The target was FAD:protein FMN transferase: MQGNNLIKDIPDLYVDLSSIAKGFGVDVVADYFEQLGVADYLVEVGGEIRLKGKNVEGVPWRIAIEKPTEDGSRAIQEVIEPGNMAVATSGDYRNYFEQDGVRYSHLINPKTGKPIANHVVSVTVLNPSCMTADALATAFSVMGEEKAIALANKEKLAVLLIVKTEQGFKEYPSDVFVPYMKQK

The starting binder was this nanobody, numbered sequentially: QVQLVESGGGSVQAGGSLRLSCAASGVISGIYSMGWFRQAPGKQREFVAAIRRSDDYTYYADSVKGRFTITRDNAKNTMYLQMDSLKPEDTAVYYCNAEVFTGIYLQHDYWGQGTQVTVSS

The two are predicted to dock like this:
Amino acid sequence: MQGNNLIKDIPDLYVDLSSIAKGFGVDVVADYFEQLGVADYLVEVGGEIRLKGKNVEGVPWRIAIEKPTEDGSRAIQEVIEPGNMAVATSGDYRNYFEQDGVRYSHLINPKTGKPIANHVVSVTVLNPSCMTADALATAFSVMGEEKAIALANKEKLAVLLIVKTEQGFKEYPSDVFVPYMKQK
Amino acid sequence: QVQLVESGGGSVQAGGSLRLSCAASGVISGIYSMGWFRQAPGKQREFVAAIRRSDDYTYYADSVKGRFTITRDNAKNTMYLQMDSLKPEDTAVYYCNAEVFTGIYLQHDYWGQGTQVTVSS
């Protein structure tokens, strides 16, 4: 219900069926494991995840949320313990640094030719359904952090945006997302 | 894949200071946090302090708050524990720890060999 209203509120959104097929595929496999009574699993397709229970070390699954670095290496921004949940990420941080031409092609205002001050580099969504999380992550990735967080809080959605600023990378979590952060 | 080498342990009188170092090498890109644990003879290993790599946020056990300070030198991939106002109860083997992720969900803990700290009364 709420997801349909969200999609309508985002101008210029297109839904690439290949972009949501990963989340759907994850849900199909995870639902099969649920039918079999599997207590512990992590299903991953292309970075989209649905998980339950404990990892091979016997502790709850923990998921790293990555950020790009200036030298193109990866770094870990946050580690969360999602519980029985899907985790979907959009806002391709590798394409942010790997695009040909200007390294900051998505950071250049096409009207002025100057760097854009803030840039959403990733969106992470938690949801019981990986297909839903995948679709929401895509939708939020095109909104900018202020609109995305306002809507996520209104709809009580667990969302984290990572934004590149002049001071480095900043986190913009929704209210529902905050408890997943800052775990030891 | 990650190697941790502690140094700086030794013997001091109560009220004295020591500074522990932990140098990390190998495949260090996946390190999320580094920290210190300690184990006294006949006791369980206990948490002392930790620092997150992303923002240098620090955590301390209640027993060491205000006396110990954890810091990190990113350029040297080295973590430090400044231990001030040492008490005999701080006597233990101190272990460096790194929490490492391979990809986004394969978590591993790496440990150093430990360094002895002895605080005499």

All structures and binding effects here were computed, and experiments might show otherwise.

The first mutant carried I104V in CDR3, where Ile104 lay against the target's Ile49, Ala64 and Glu66 and shared a backbone hydrogen bond with Ala64. It ranked lower than the starting design, which remained the parent. The mutant could not be placed reliably on the target, so any role for the missing methyl group was conjecture.

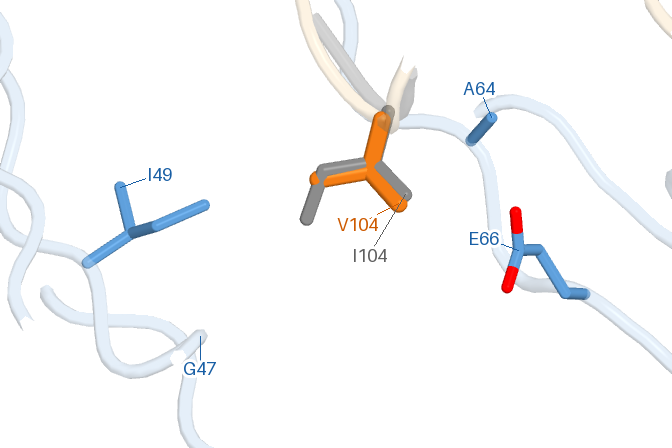
I104V beside target Ile49, Ala64 and Glu66, with the old side chain gray, the new one orange and target residues blue. The close-ups each come from a single predicted structure, whose polar contacts are dashed; a bond that most other predictions lack is treated as absent in the text.

G30R replaced a CDR1 glycine that only grazed target Ile76. The mutant was predicted to bind better and became the parent. Arg30 formed a salt bridge with target Glu66, hydrogen-bonded to the backbone of Arg74 and rested on Ile76. Its long, charged side chain probably outweighed some packing lost by binder Phe101 and Ile104.

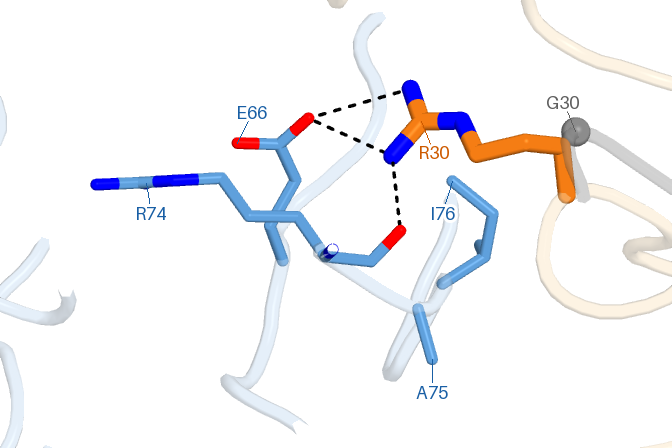
G30R with target Glu66, Arg74 and Ile76.

In CDR3, Y105V exchanged a tyrosine that touched target Leu42. The modelled interface deteriorated. Valine reached target Leu42, Trp61 and Ile63, while binder Tyr32 lost contact with target Ile76. Despite having more neighbours, a small branched side chain seemed a poor replacement for a broad ring.

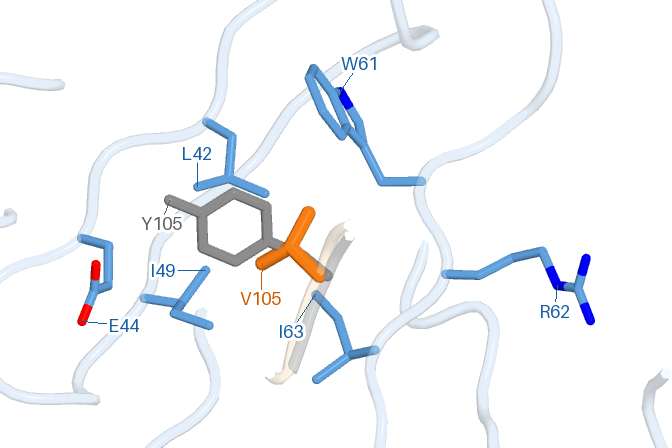
Y105V among target Leu42, Trp61 and Ile63.

S29N and Q107N were made together. Ser29 in CDR1 skimmed the target from Ser73 to Ile76, and Gln107 in CDR3 hydrogen-bonded to target Arg62. The pair ranked higher, and both were kept. Asn29 hydrogen-bonded to target Ser73, packed against Ala75 and paired its backbone with that of Ile76, and binder Phe101 regained its contact with that isoleucine. Asn107 lost the bond to Arg62, so Asn29 looked the likelier contributor, although neither substitution was tested alone.

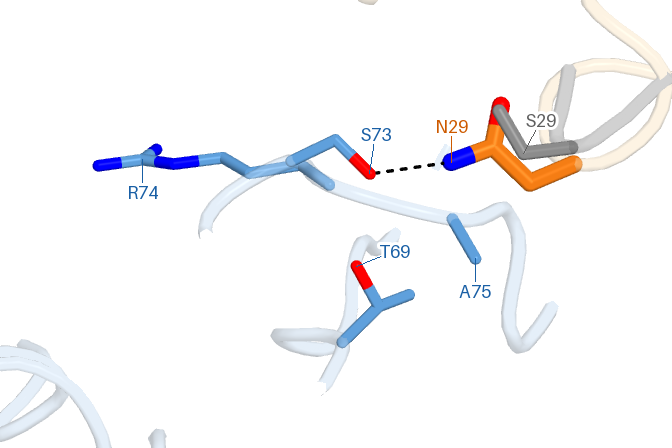
S29N near target Ser73, Arg74 and Ala75.

R30D reversed the charge of the arginine that held target Glu66 and the Arg74 backbone. This mutant was predicted to bind far worse. Both interactions vanished, as did the contacts of neighbouring binder Asn29. Aspartate is short and was probably repelled by Glu66, loosening this part of CDR1.

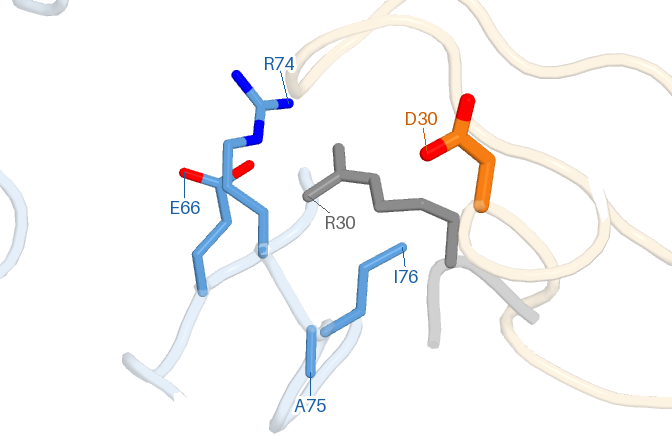
R30D with target Glu66 and Arg74.

R30K changed the same arginine while keeping its charge, and was combined with Y59N in CDR2, where Tyr59 leaned on target Lys184. The combination ranked far lower. Neither new residue made a lasting contact, and binder Asn29 and Tyr32 also lost interactions. Lysine may have been unable to bridge two sites as arginine's guanidinium group did, but the missing tyrosine ring could also have been responsible.

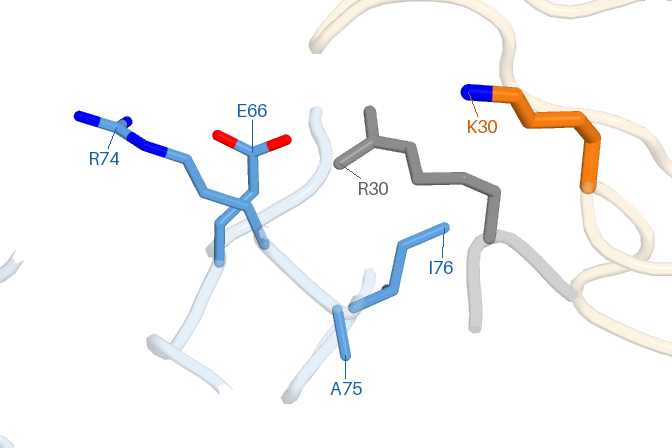
R30K beside target Glu66, Arg74 and Ile76.

The next mutant joined R52K in CDR2 with G103R in CDR3. Arg52 lay against target Lys182, and Gly103 brushed target Ala64. The modelled interface improved, making this the parent. Lys52 formed a salt bridge with target Glu78, Arg103 only grazed target Glu44, and binder Ile104 regained its packing on target Ala64. Trading a like-charged neighbour for an oppositely charged one plausibly helped, though the two substitutions were not separated.

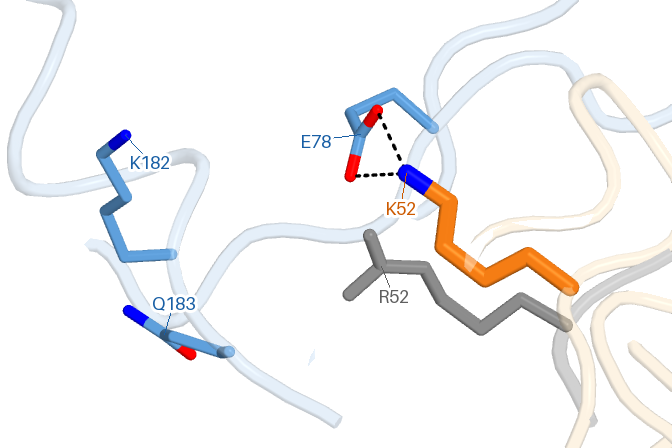
R52K with target Glu78 and Lys182.

I31V trimmed a CDR1 isoleucine that scarcely reached target Ile76. Predicted binding was essentially unchanged, and the parent was retained. Valine made the same marginal contact, suggesting that the extra methyl group contributed little.

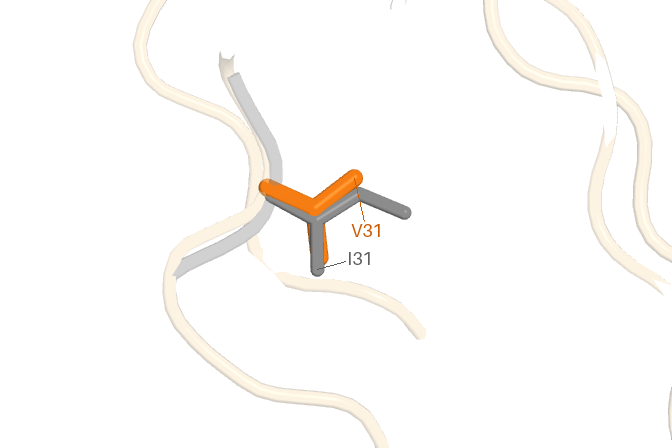
I31V, with no target residue near enough to draw.

F101L and Y105W altered two CDR3 rings. Phe101 sat on target Arg62, Ala64, Ile76 and Val79, and Tyr105 on target Leu42 and Glu44. The mutant ranked far below the parent. No trustworthy pose emerged, so contacts could not show whether shrinking one side chain or enlarging the other did the harm.

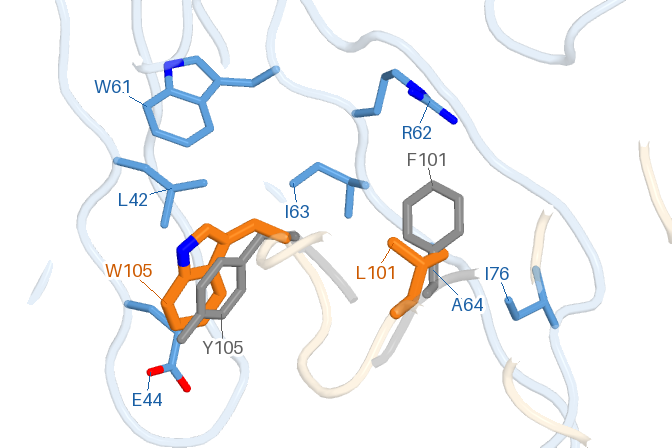
F101L and Y105W with target Leu42, Glu44, Arg62, Ala64 and Ile76.

Y32F and Y105Q replaced two tyrosines: Tyr32 in CDR1, which covered target Ile76, Glu78 and Val79, and Tyr105, still on Leu42 and Glu44. The modelled interface deteriorated sharply. Phe32 preserved the packing at its position, but Gln105 made only glancing contacts, and binder Ile104 lost target Ile49 and Glu66. This pointed, without proof, to the flexible, polar glutamine, and agreed with the earlier hint that position 105 favored a ring.

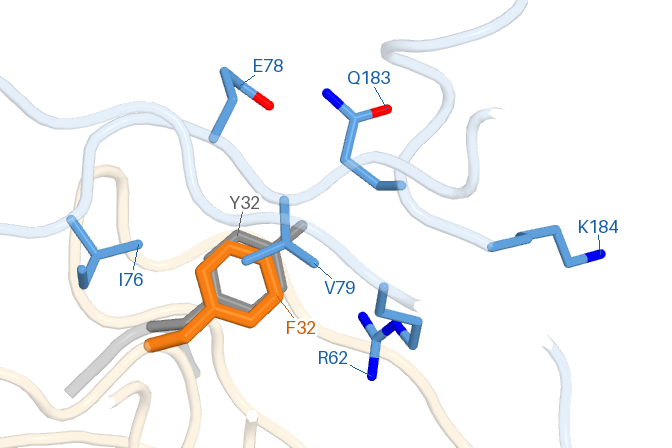
Y32F beside target Ile76, Glu78 and Val79.

Y59W enlarged the CDR2 ring resting on target Lys184. The mutant was predicted to bind better and was carried forward. Trp59 packed against target Lys182 and Lys184 and hydrogen-bonded to the Lys182 backbone. Binder Ser33 and Ala50 also engaged Lys184, and binder Tyr32 gained a hydrogen bond to target Glu78. The indole offers a wide face for lysine methylene groups as well as an NH donor, and probably helped to settle the target's C-terminal tail.

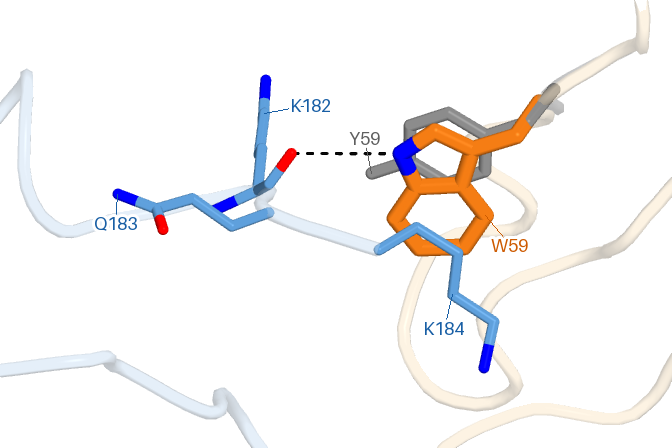
Y59W with target Lys182, Gln183 and Lys184.

Y32H and S33Y changed adjacent CDR1 residues. Tyr32 contacted target Ile76, Glu78 and Val79, while Ser33 hydrogen-bonded to target Lys184. This mutant ranked lower. His32 lost Glu78, Tyr33 merely brushed target Arg62, and Lys184 lost its serine partner, its packing with binder Ala50 and a salt bridge with binder Glu99. Either the smaller ring at 32 or the added bulk at 33 could have disturbed this network.

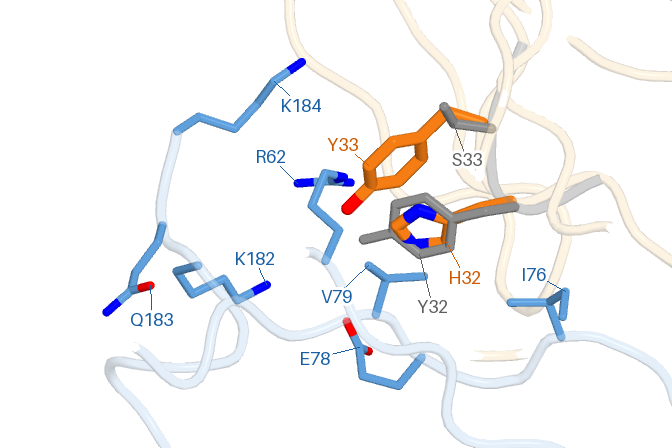
Y32H and S33Y near target Arg62, Glu78 and Lys184.

N29D was paired with the reversion W59Y. Asn29 had engaged target Ser73, Ala75 and Ile76, and Trp59 the two tail lysines. The mutant was predicted to bind much worse. Asp29 kept its packing and backbone pairing, but lost the Ser73 bond and lay near target Asp71. Tyr59 bonded to the target's Gln183 backbone but gave up Lys182, and binder Ser33 and Ala50 lost Lys184. Charge repulsion and a looser tail may both have contributed.

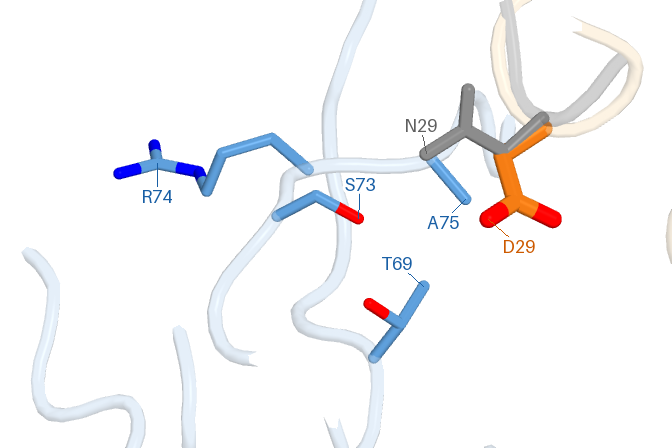
N29D beside target Ser73 and Ala75.

Y32K put lysine in place of the ring that covered target Ile76, Glu78 and Val79 and hydrogen-bonded to Glu78. The modelled interface deteriorated greatly. Lys32 still touched Ile76 and Val79, but instead of pairing with Glu78 it lay near the target's positive Arg62. Binder Ser33, Ala50 and Glu99 all lost target Lys184. Repulsion and loss of the ring were the likely causes.

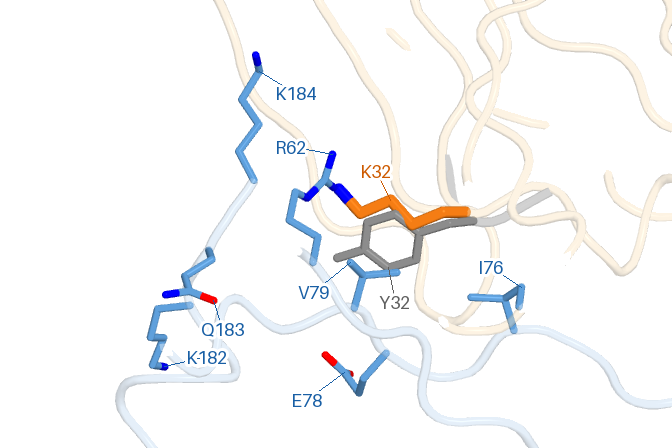
Y32K among target Arg62, Ile76, Glu78 and Val79.

Y57N and W59Y changed two CDR2 aromatics that both touched target Lys182, with Trp59 also covering Lys184. The result ranked below the parent. Neither replacement held a steady contact, and the other binder contacts with Lys184 disappeared too, consistent with the tail depending on a large aromatic surface.

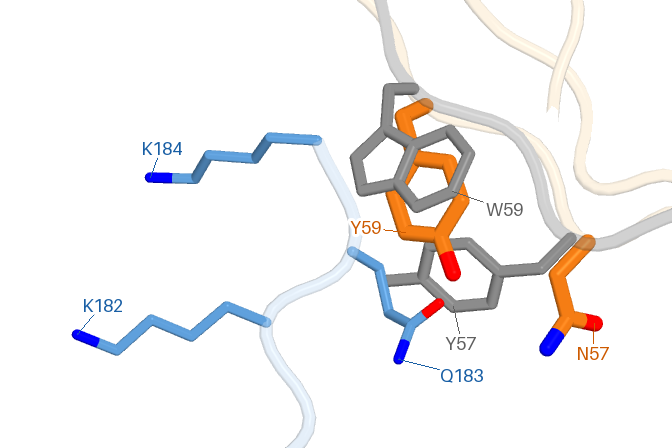
Y57N and W59Y with target Lys182 and Lys184.

W59Y was then combined with I104L, altering both the tryptophan on the tail and the isoleucine on target Ile49, Ala64 and Glu66. This mutant ranked far lower. Leu104 kept the isoleucine's contacts and added target Gly47, whereas Tyr59 hardly reached the tail, and the hydrogen bonds from binder Tyr32 and Ser33 were lost. The contacts implicated position 59, although a cost from leucine's different branching could not be excluded.

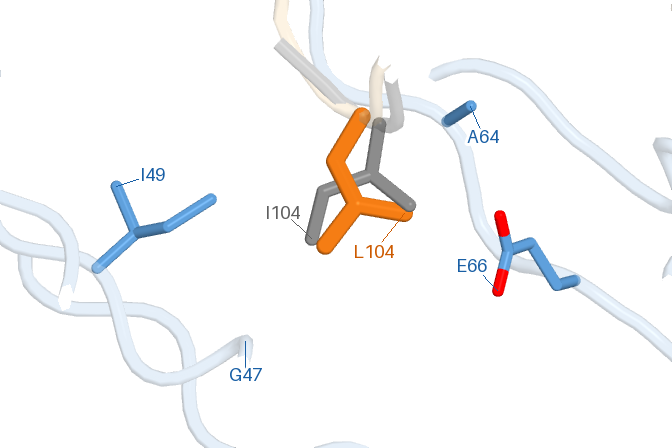
I104L with target Gly47, Ile49, Ala64 and Glu66.

Y57L replaced the CDR2 tyrosine lying against target Lys182. The mutant ranked about level with the parent and was not adopted. Leu57 made no persistent contact, binder Tyr32 switched its hydrogen bond from target Glu78 to the Gln183 backbone, and binder Glu99 lost its bridge to target Lys184. With Trp59 present, these interactions appeared dispensable.

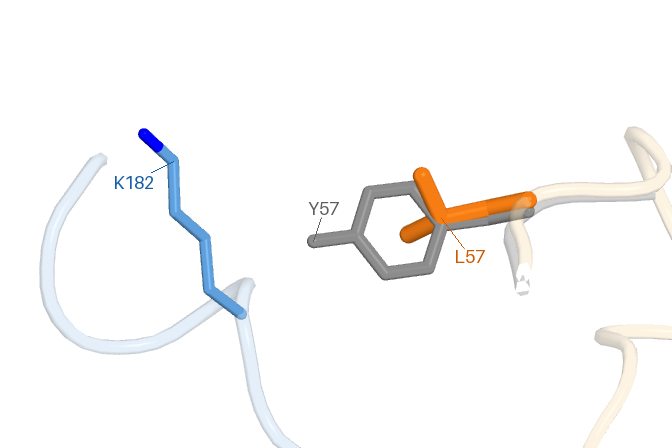
Y57L beside target Lys182.

The best design carried S29N, G30R, R52K, Y59W, G103R and Q107N. It ranked far higher than the starting nanobody, and its interface was predicted with confidence.

Its sequence was: QVQLVESGGGSVQAGGSLRLSCAASGVINRIYSMGWFRQAPGKQREFVAAIKRSDDYTWYADSVKGRFTITRDNAKNTMYLQMDSLKPEDTAVYYCNAEVFTRIYLNHDYWGQGTQVTVSS

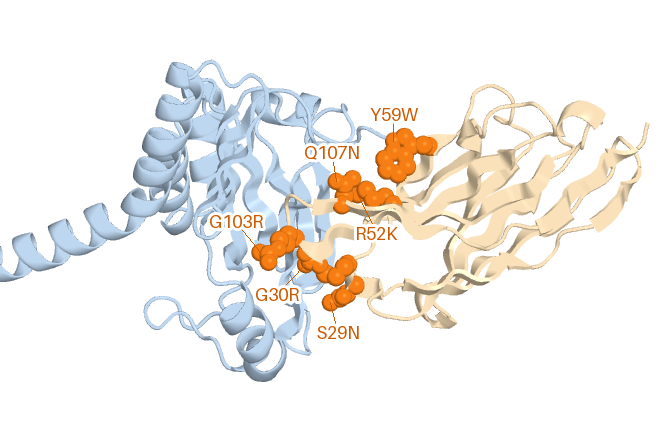
The final complex, with the target pale blue, the binder pale orange and the substituted side chains as orange spheres.

The predictions favored a binder that covered the target's strands with rings and hydrophobic side chains: Tyr32 and Phe101 over target Ile76 and Val79, Ile104 on target Ile49 and Ala64, and Tyr105 on target Leu42 and Glu44. Polar anchors surrounded this core. They were a neutral hydrogen-bonding residue at 29, arginine at 30 for target Glu66, lysine at 52 for target Glu78, and the unvaried Ser54 and Glu99 for target Gln77 and Arg62. Tryptophan at 59 best suited the tail lysines, while binder positions 31 and 57 tolerated the aliphatic replacements tried.

The models disfavored a negative charge at binder position 30 and probably at 29, a positive charge at 32, and smaller side chains at 59, 104 or 105.